Q: The target is a bacterial Fe-S oxidoreductase: MTKTIDPHRIDGIAITAANKCSFCKGSTCCAYFTHQIDGPRSMEDFDLLLWQISHLNTQVYKDSDGWFLLVNNRCLHVLPGGRCGIYETRPQVCRDHSNGDCEFEGPCGADDFELFFPSYESLLQYCRKRFKNWERRFKKPETKKAARAGA

The starting binder is a nanobody, numbered sequentially: QVQLQESGGGLVQAGDSLRLSCTTSGSTLGINAMGWFRQAPGEEREFGASINTDGSTKYADSVKGRFTISRDNAKNTVYLQMNSLKAEDTAVYYCAASQNFFGSSPKFFAYWGQGTQVTVSS

Co-folded model of the target and the binder:
Amino acid sequence: MTKTIDPHRIDGIAITAANKCSFCKGSTCCAYFTHQIDGPRSMEDFDLLLWQISHLNTQVYKDSDGWFLLVNNRCLHVLPGGRCGIYETRPQVCRDHSNGDCEFEGPCGADDFELFFPSYESLLQYCRKRFKNWERRFKKPETKKAARAGA
Amino acid sequence: QVQLQESGGGLVQAGDSLRLSCTTSGSTLGINAMGWFRQAPGEEREFGASINTDGSTKYADSVKGRFTISRDNAKNTVYLQMNSLKAEDTAVYYCAASQNFFGSSPKFFAYWGQGTQVTVSS
Repeated sequence: MTKTIDPHRIDGIAITAANKCSFCKGSTCCAYFTHQIDGPRSMEDFDLLLWQISHLNTQVYKDSDGWFLLVNNRCLHVLPGGRCGIYETRPQVCRDHSNGDCEFEGPCGADDFELFFPSYESLLQYCRKRFKNWERRFKKPETKKAARAGA
Repeated sequence: QVQLQESGGGLVQAGDSLRLSCTTSGSTLGINAMGWFRQAPGEEREFGASINTDGSTKYADSVKGRFTISRDNAKNTVYLQMNSLKAEDTAVYYCAASQNFFGSSPKFFAYWGQGTQVTVSS
């Protein structure tokens, strides 16, 4: 009565309940990591975040737990086909991750992101809205007394 | 600064098939996922399908079994094969790109094409 599940094919091979773990690709936990940071408050804090998000694969988000850097890169141990090459000895964070939770949700559900900055420009626009003097945030050059130290 | 261009839309009858194409140009540095979204008049954009650079795919429930996303890296092109089309599939279809390997919300996609109209008549 139950039909073979086959709207999804990989290289002409039907994906069924019996073989789906062998073709599981892209465990979401293997495609990024996050690092919690102190919540930015000042224009200087956000200027530092702009520098960080200037780097490839680096994004920033906020959820109910706080602010995070998000780095989109593939785990060294992911094999072709999405399997973990060190499965039996993988770090605890990987063991705690449920296979059923989040094929597409990332570090939290899409609705749980309070702020998400997919690009440099998105964070820049946020800064401009948040701080009326954003364009004047830069520090003045040091005076001549301090310049002796830089010679 | 990736640029995305869709093609292949048009008018078809219910039950027909169409293949949409999305060609990328410019820099794809840091692009880790490509997706197709659609928007019917008066509606919000909704997720259709996505494909990561590792080949993994995800589909909205409304299109599973009928639509297939695929990629040809040699042609810098992502395809959406749409079979068994229904009147409710009528929409403007948008190609989008993301630095994330995850996510089906439009918020995760920083780059968008202009869209191509698909109209399915009964």

All structures and binding effects here are computed, not measured.

The first mutant is S56R/F101I/F108W. The binder's Ser56, in CDR2, has no stable contact. In CDR3, Phe101 rests on the target's Ala31, Asn72, Asn73 and Arg74, and Phe108 on its Ala110, Phe113 and Phe116. Do the changes do anything to predicted binding?

A: Yes, they weaken it, and the mutant cannot be placed reliably. Isoleucine may cover less surface than a ring, and tryptophan may crowd position 108. The starting design remains the baseline.

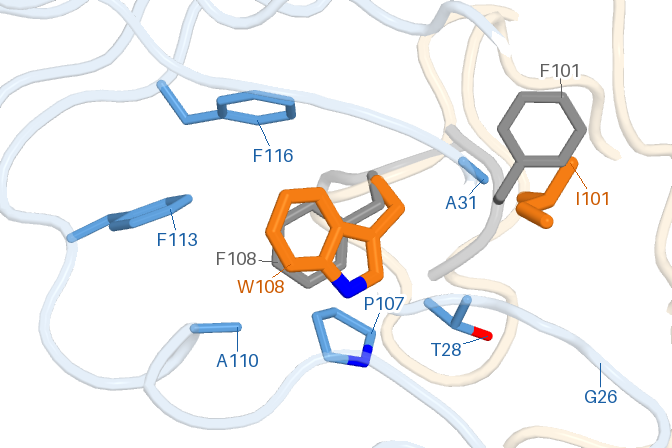
F108W and F101I near the target's Ala31, Phe113 and Phe116, with old side chains gray, new ones orange and target residues blue. Here and below, any dashes link polar atoms that lie close in one sampled model; the description keeps to bonds found in a majority of the models.

Q: N32M/N100G/F101V replaces that same Phe101, along with CDR1's Asn32, hydrogen-bonded to the target's Asn57, and CDR3's Asn100, bonded to its Gln59 and Asn72. Up, down, or flat for predicted binding?

A: Far down, with no dependable pose. Methionine and glycine lack the amides that made those bonds, and valine is much smaller than phenylalanine, so any of the changes could contribute.

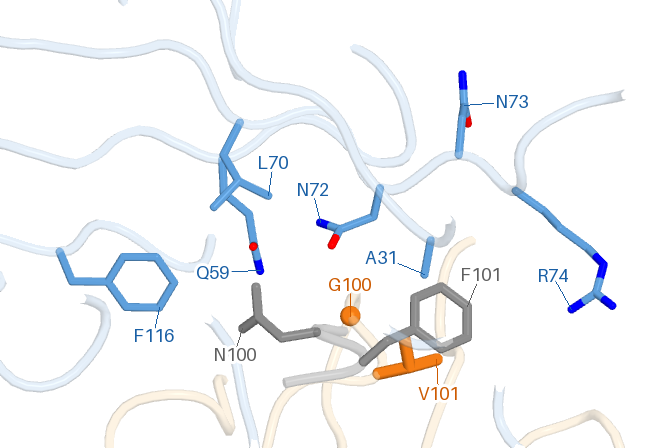
F101V and N100G with the target's Ala31, Gln59, Asn72 and Arg74.

Q: Judge T57S/F101G/F108Y, which alters both of those phenylalanines and CDR2's Thr57, a residue with no lasting contact. Does predicted binding drop?

A: Yes, steeply, and the placement is uncertain. Glycine removes the side chain at 101 and loosens the loop, while tyrosine may push a hydroxyl into a largely nonpolar patch.

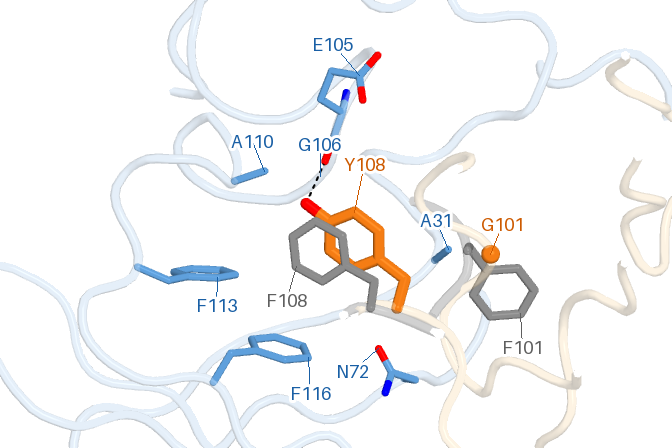
F108Y and F101G with the target's Ala31, Asn72, Phe113 and Phe116.

Q: In A33L/F101W/S105L, only Phe101 starts with a steady hold on the target; Ala33 in CDR1 and Ser105 in CDR3 have none. Harmful or helpful?

A: Helpful, the predictions say, so this becomes the baseline. Trp101 lies against the target's Ala31, Asn72 and Arg74 and hydrogen-bonds to the Asn72 backbone. Leu105 grazes the target's Glu105, while Leu33 makes no stable contact. The binder's Ser104 gains a backbone bond with Glu105, and its Phe102 trades the target's Tyr32 for Ser27 and Ala31. Tryptophan plausibly suits this partly polar spot by pairing a broad ring with a hydrogen-bond donor, though the changes share the credit.

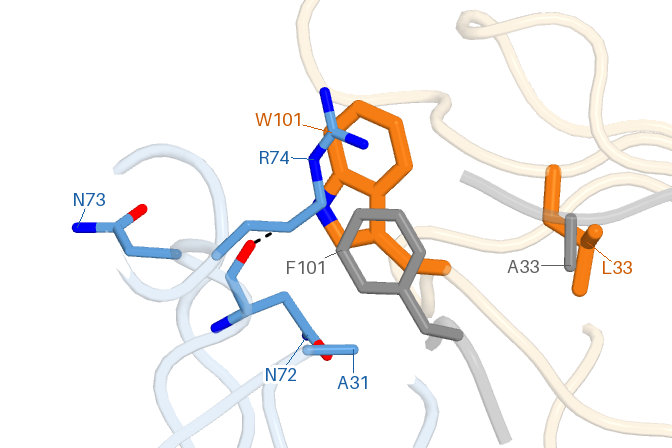
F101W and A33L with the target's Ala31, Asn72, Asn73 and Arg74.

Q: Next is D54R/K107M/F108V. CDR2's Asp54 forms a salt bridge with the target's Arg74. CDR3's Lys107 touches the target's Ala110 and bonds to its backbone, and Phe108 now covers the target's Gly106, Pro107, Ala110 and Phe116. Is there any computed effect on binding?

A: Yes, it is much weaker, with no trustworthy pose. Arginine would face a like charge, methionine lacks lysine's amino group, and valine may be too short to fill its site.

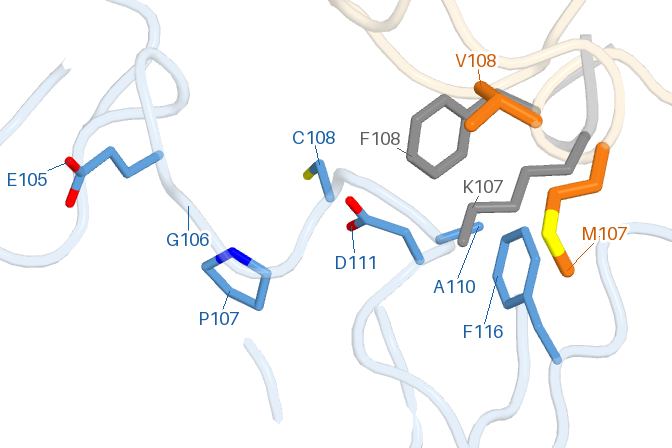
F108V and K107M with the target's Pro107, Ala110 and Phe116.

Q: N32H/S104T/F108L changes Phe108 again, together with Asn32, bonded to the target's Asn57, and Ser104, whose backbone pairs with the target's Glu105. Does predicted binding go up, down, or stay flat?

A: Up, and all three changes carry forward. His32 keeps the Asn57 bond, Thr104 pairs with the backbone of the target's Phe104 as well as Glu105, and Leu108 sits on its Pro107 and Phe116. The binder's Lys58 reaches Phe104, and its Phe102 leaves the target's Ser27 for Tyr32 and Gly106, while Lys107 no longer leans on Ala110. Leucine may let the loop settle better while staying hydrophobic, but its share is unknown.

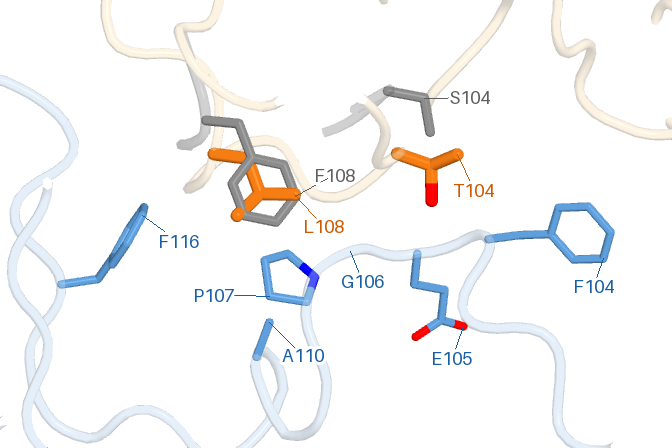
F108L and S104T with the target's Phe104, Glu105, Pro107 and Phe116.

Q: Consider F102T/L108T/A110L, all in CDR3. Phe102 nestles among the target's Thr28, Ala31, Tyr32, Gly106 and Pro107, Leu108 meets its Pro107 and Phe116, and the binder's Ala110 touches its Pro118. Does modelled binding drop?

A: Yes, sharply, and no clear pose emerges. The threonines probably give up too much nonpolar surface, and leucine may not fit where alanine did.

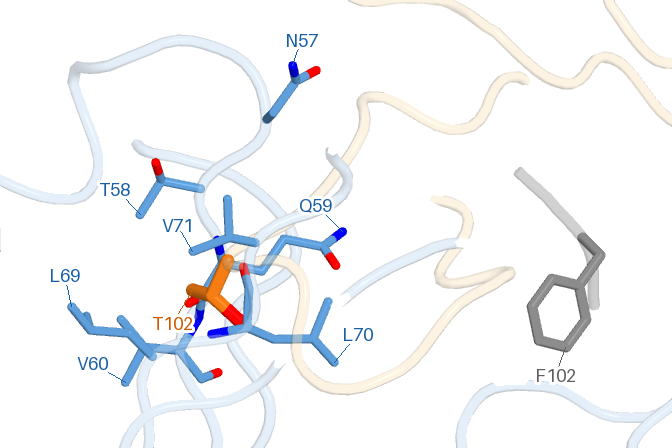
F102T, laid onto the baseline's pose, with the target's Asn57, Gln59 and Leu70.

Q: N100M/K107L/L108P replaces Leu108 too, plus Asn100, bonded to the target's Gln59 and Asn72, and Lys107, which bonds to the target's Ala110 backbone and lies along its Phe116. Is it predicted to harm or help?

A: To harm, badly, leaving the binding position unresolved. Neither methionine nor leucine can make those side-chain hydrogen bonds, and proline may distort CDR3.

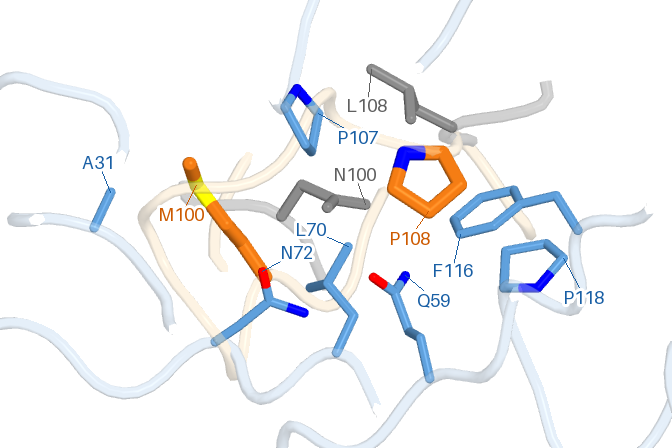
N100M and L108P, laid onto the baseline's pose, with the target's Gln59, Asn72, Pro107 and Phe116.

Q: With D54K/K58Y/A110D, the old contacts are Asp54's salt bridge to the target's Arg74, CDR2's Lys58 against its Phe104, and the binder's Ala110 against its Pro118. Does predicted binding change at all?

A: Yes, it weakens greatly, and the pose is unreliable. A positive charge again faces Arg74, and aspartate beside Pro118 would be costly to bury. Tyrosine's part is unclear.

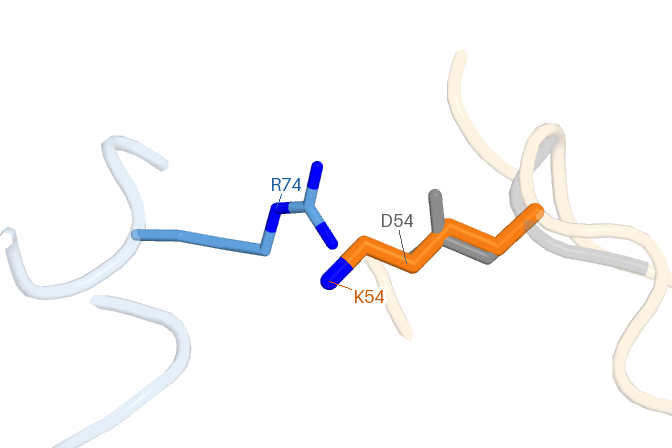
D54K, laid onto the baseline's pose, with the target's Arg74.

Q: F102G/L105Y/K107Y alters Phe102, in its niche by the target's Thr28 and Ala31, and Lys107, by its Ala110 and Phe116. Leu105 now touches the target's Glu105, Ala110 and Asp111 and pairs with the Glu105 backbone. Up, down, or flat in the predictions?

A: Well down, without a convincing pose. Glycine would leave the niche empty, and the tyrosines may be too bulky for this stretch of loop.

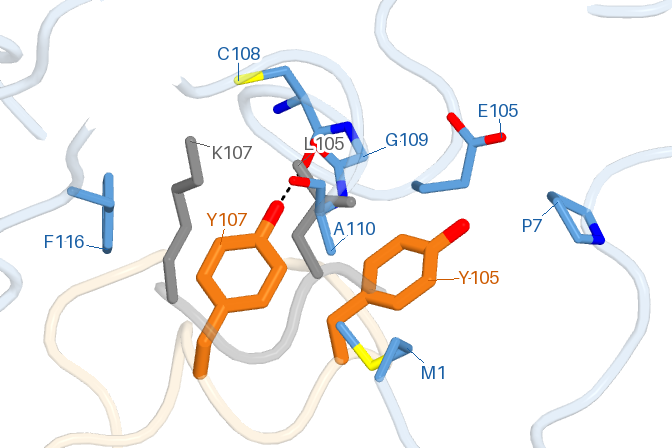
K107Y and L105Y with the target's Glu105, Ala110 and Phe116.

Q: Judge H32N/W101F/L105S, which restores starting residues. His32 bonds to the target's Asn57, Trp101 covers its Ala31, Asn72 and Arg74, and Leu105 lies by its Glu105, Ala110 and Asp111. Does computed binding fall?

A: Yes, a long way. Asn32 still bonds to Asn57 and Phe101 still fills its site, but without the bond to the Asn72 backbone. Ser105 has no steady contact. The binder's Thr104 and Lys107 lose their bonds to the target's Glu105 and Ala110, and Phe102 slips off its Tyr32. This suggests that Trp101, Leu105 or both help seat the whole loop.

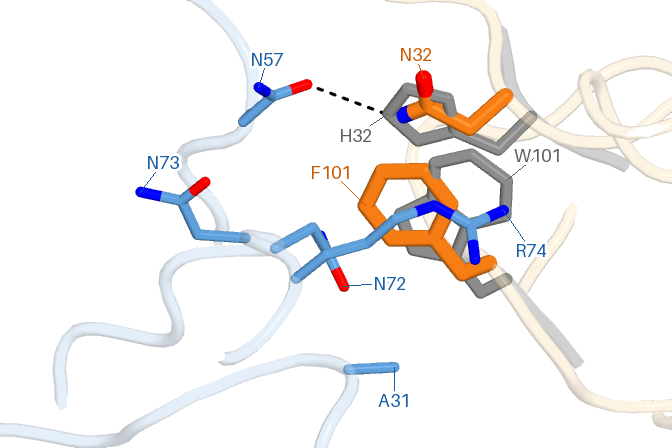
W101F and H32N with the target's Ala31, Asn57, Asn72 and Arg74.

Q: In L29D/T104S/F109Y, CDR1's Leu29 touches the target's Leu56, Thr104 pairs with the backbone of its Phe104 and Glu105, and CDR3's Phe109 has no stable contact. Harmful or helpful?

A: Apparently helpful in the predictions, making this the baseline. Ser104 keeps the backbone pairing, adds a hydrogen bond to the target's Phe104 backbone and rests against that residue, as does the framework's Phe47. The smaller serine may allow a closer approach. Asp29 still touches Leu56 and Tyr109 stays clear of the target, so contacts do not explain any part they play.

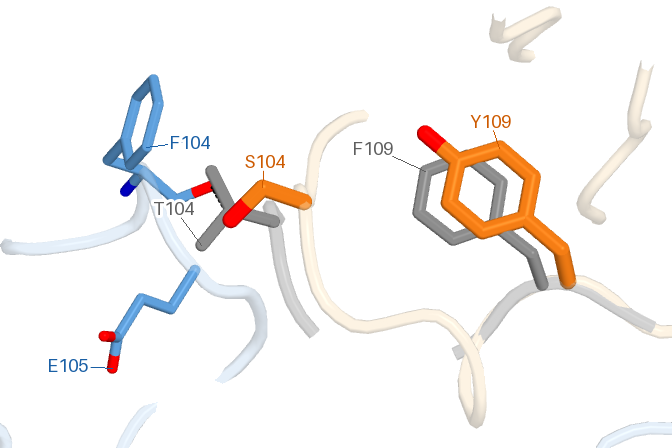
T104S and F109Y with the target's Phe104 and Glu105.

Q: D29L/H32W/Y111K changes Asp29, on the target's Leu56, His32, bonded to its Asn57, and CDR3's Tyr111, which brushes its Ser119 and Glu121. Does it do anything to modelled binding?

A: Yes, it weakens it severely, and no firm pose is found. Earlier baselines accommodated Leu29, so an oversized Trp32 or the loss of the Tyr111 ring seems a likelier cause.

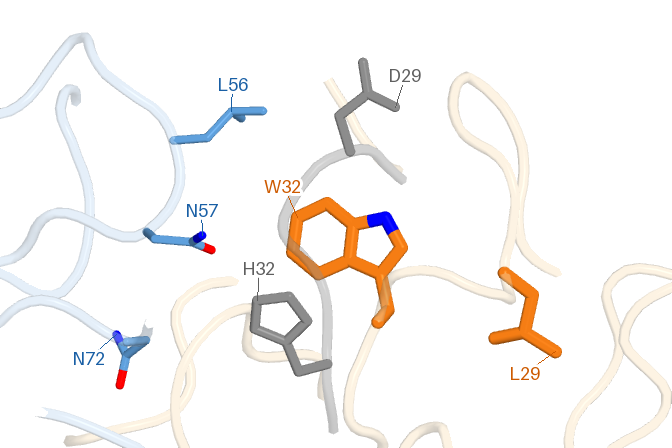
H32W and D29L, laid onto the baseline's pose, with the target's Leu56, Asn57 and Asn72.

Q: G103R/L105V/Y111L replaces that lightly engaged Tyr111, Leu105 by the target's Glu105, Ala110 and Asp111, and CDR3's Gly103, which skims the target from Glu103 to Gly106. Is predicted binding up, down, or flat?

A: Down heavily, with the placement in doubt. Despite the nearby glutamates, arginine may lack room or upset a turn that needs glycine. Valine also has less reach than leucine.

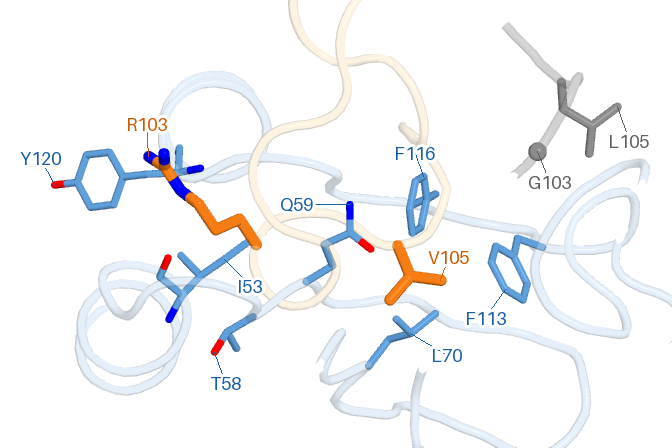
L105V and G103R, laid onto the baseline's pose, with the target's Gln59, Leu70, Phe113 and Phe116.

Q: Take N100Q/W101E/L108Y. Asn100 bonds to the target's Gln59 and Asn72, Trp101 spans its Ala31, Asn72 and Arg74, and Leu108 contacts its Pro107 and Phe116. Is binding expected to drop?

A: Yes, drastically, and no pose is credible. Glutamate could pair with Arg74 but sacrifices the ring, glutamine may overshoot asparagine's partners, and tyrosine again brings a hydroxyl to a nonpolar site.

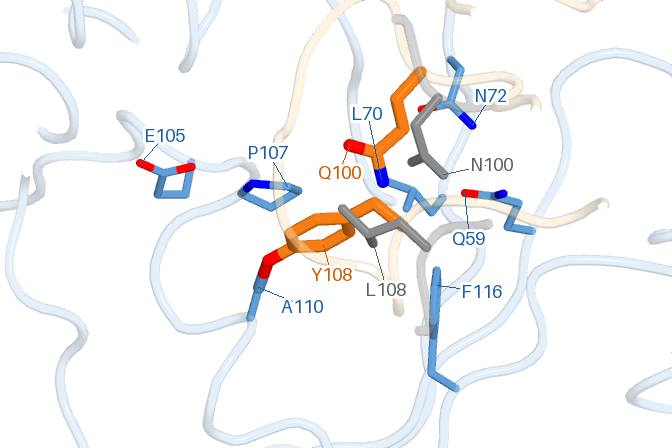
L108Y and N100Q with the target's Gln59, Asn72, Pro107 and Phe116.

Q: In G30N/Y59V/F102W, CDR1's Gly30 grazes the target's Leu56 and Asn57, CDR2's Tyr59 grazes its Phe104, and Phe102 now sits among its Thr28, Ala31, Glu103 and Gly106. Harmful or helpful?

A: Harmful, as predicted, so the baseline stands. Asn30 touches Leu56 and bonds to the Asn57 backbone, and the binder's Gln99 and Lys107 gain contacts. But Trp102 shifts to the target's Gly26 and Thr28, bonding to the Gly26 backbone, and Val59 loses touch. The binder's Asp29 leaves Leu56, while Phe47's contact and Ser104's backbone pairing with the target's Phe104 disappear. The larger ring may not fit the niche.

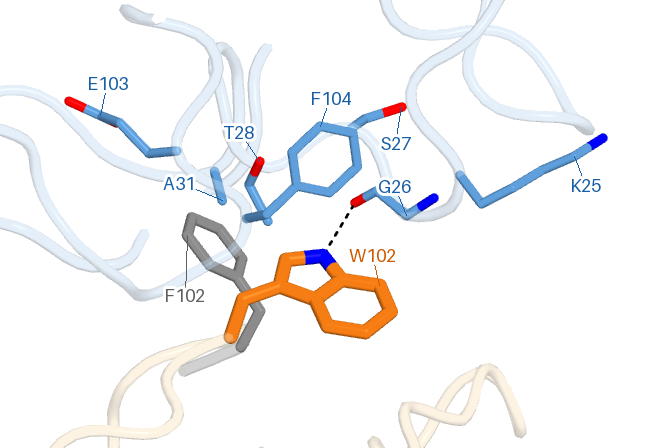
F102W with the target's Gly26, Thr28, Ala31, Glu103 and Phe104.

Q: Which design is best overall?

A: The baseline carrying L29D/N32H/A33L/F101W/S105L/F108L/F109Y, predicted to bind far better than the start, with a confident interface: QVQLQESGGGLVQAGDSLRLSCTTSGSTDGIHLMGWFRQAPGEEREFGASINTDGSTKYADSVKGRFTISRDNAKNTVYLQMNSLKAEDTAVYYCAASQNWFGSLPKLYAYWGQGTQVTVSS

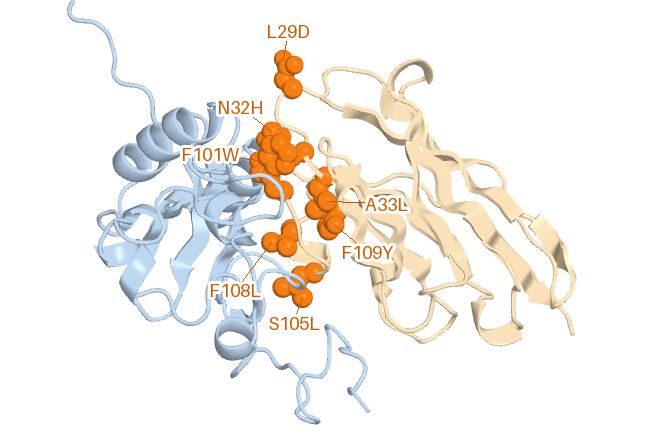
The final complex, with the target pale blue, the binder pale orange and side chains that differ from the start as orange spheres.

Q: What does this target want from a binder?

A: The predictions favor an interface carried by CDR3, although the changes came in groups and single preferences are inferred. They favor tryptophan at 101 by the target's Asn72 and Arg74, phenylalanine at 102 by its Thr28 and Ala31, and leucines at 105 and 108, by its Glu105 and Phe116 respectively. Small residues suit 103, 104 and 110, with Ser104 pairing along the target's backbone.

The favored polar anchors are the binder's His32 and Gln99 at the target's Asn57, Asn100 at its Gln59 and Asn72, Lys107 at its Ala110 and Asp111 backbone, and Asp54 opposite its Arg74. The binder's Phe47 and Lys58 add support against the target's Phe104.

The predictions argue against a positive charge at 54, losing the rings at 101 or 102, replacing Asn100 or Lys107, enlarging 102, 103 or 110, and short, polar or oversized side chains at 108.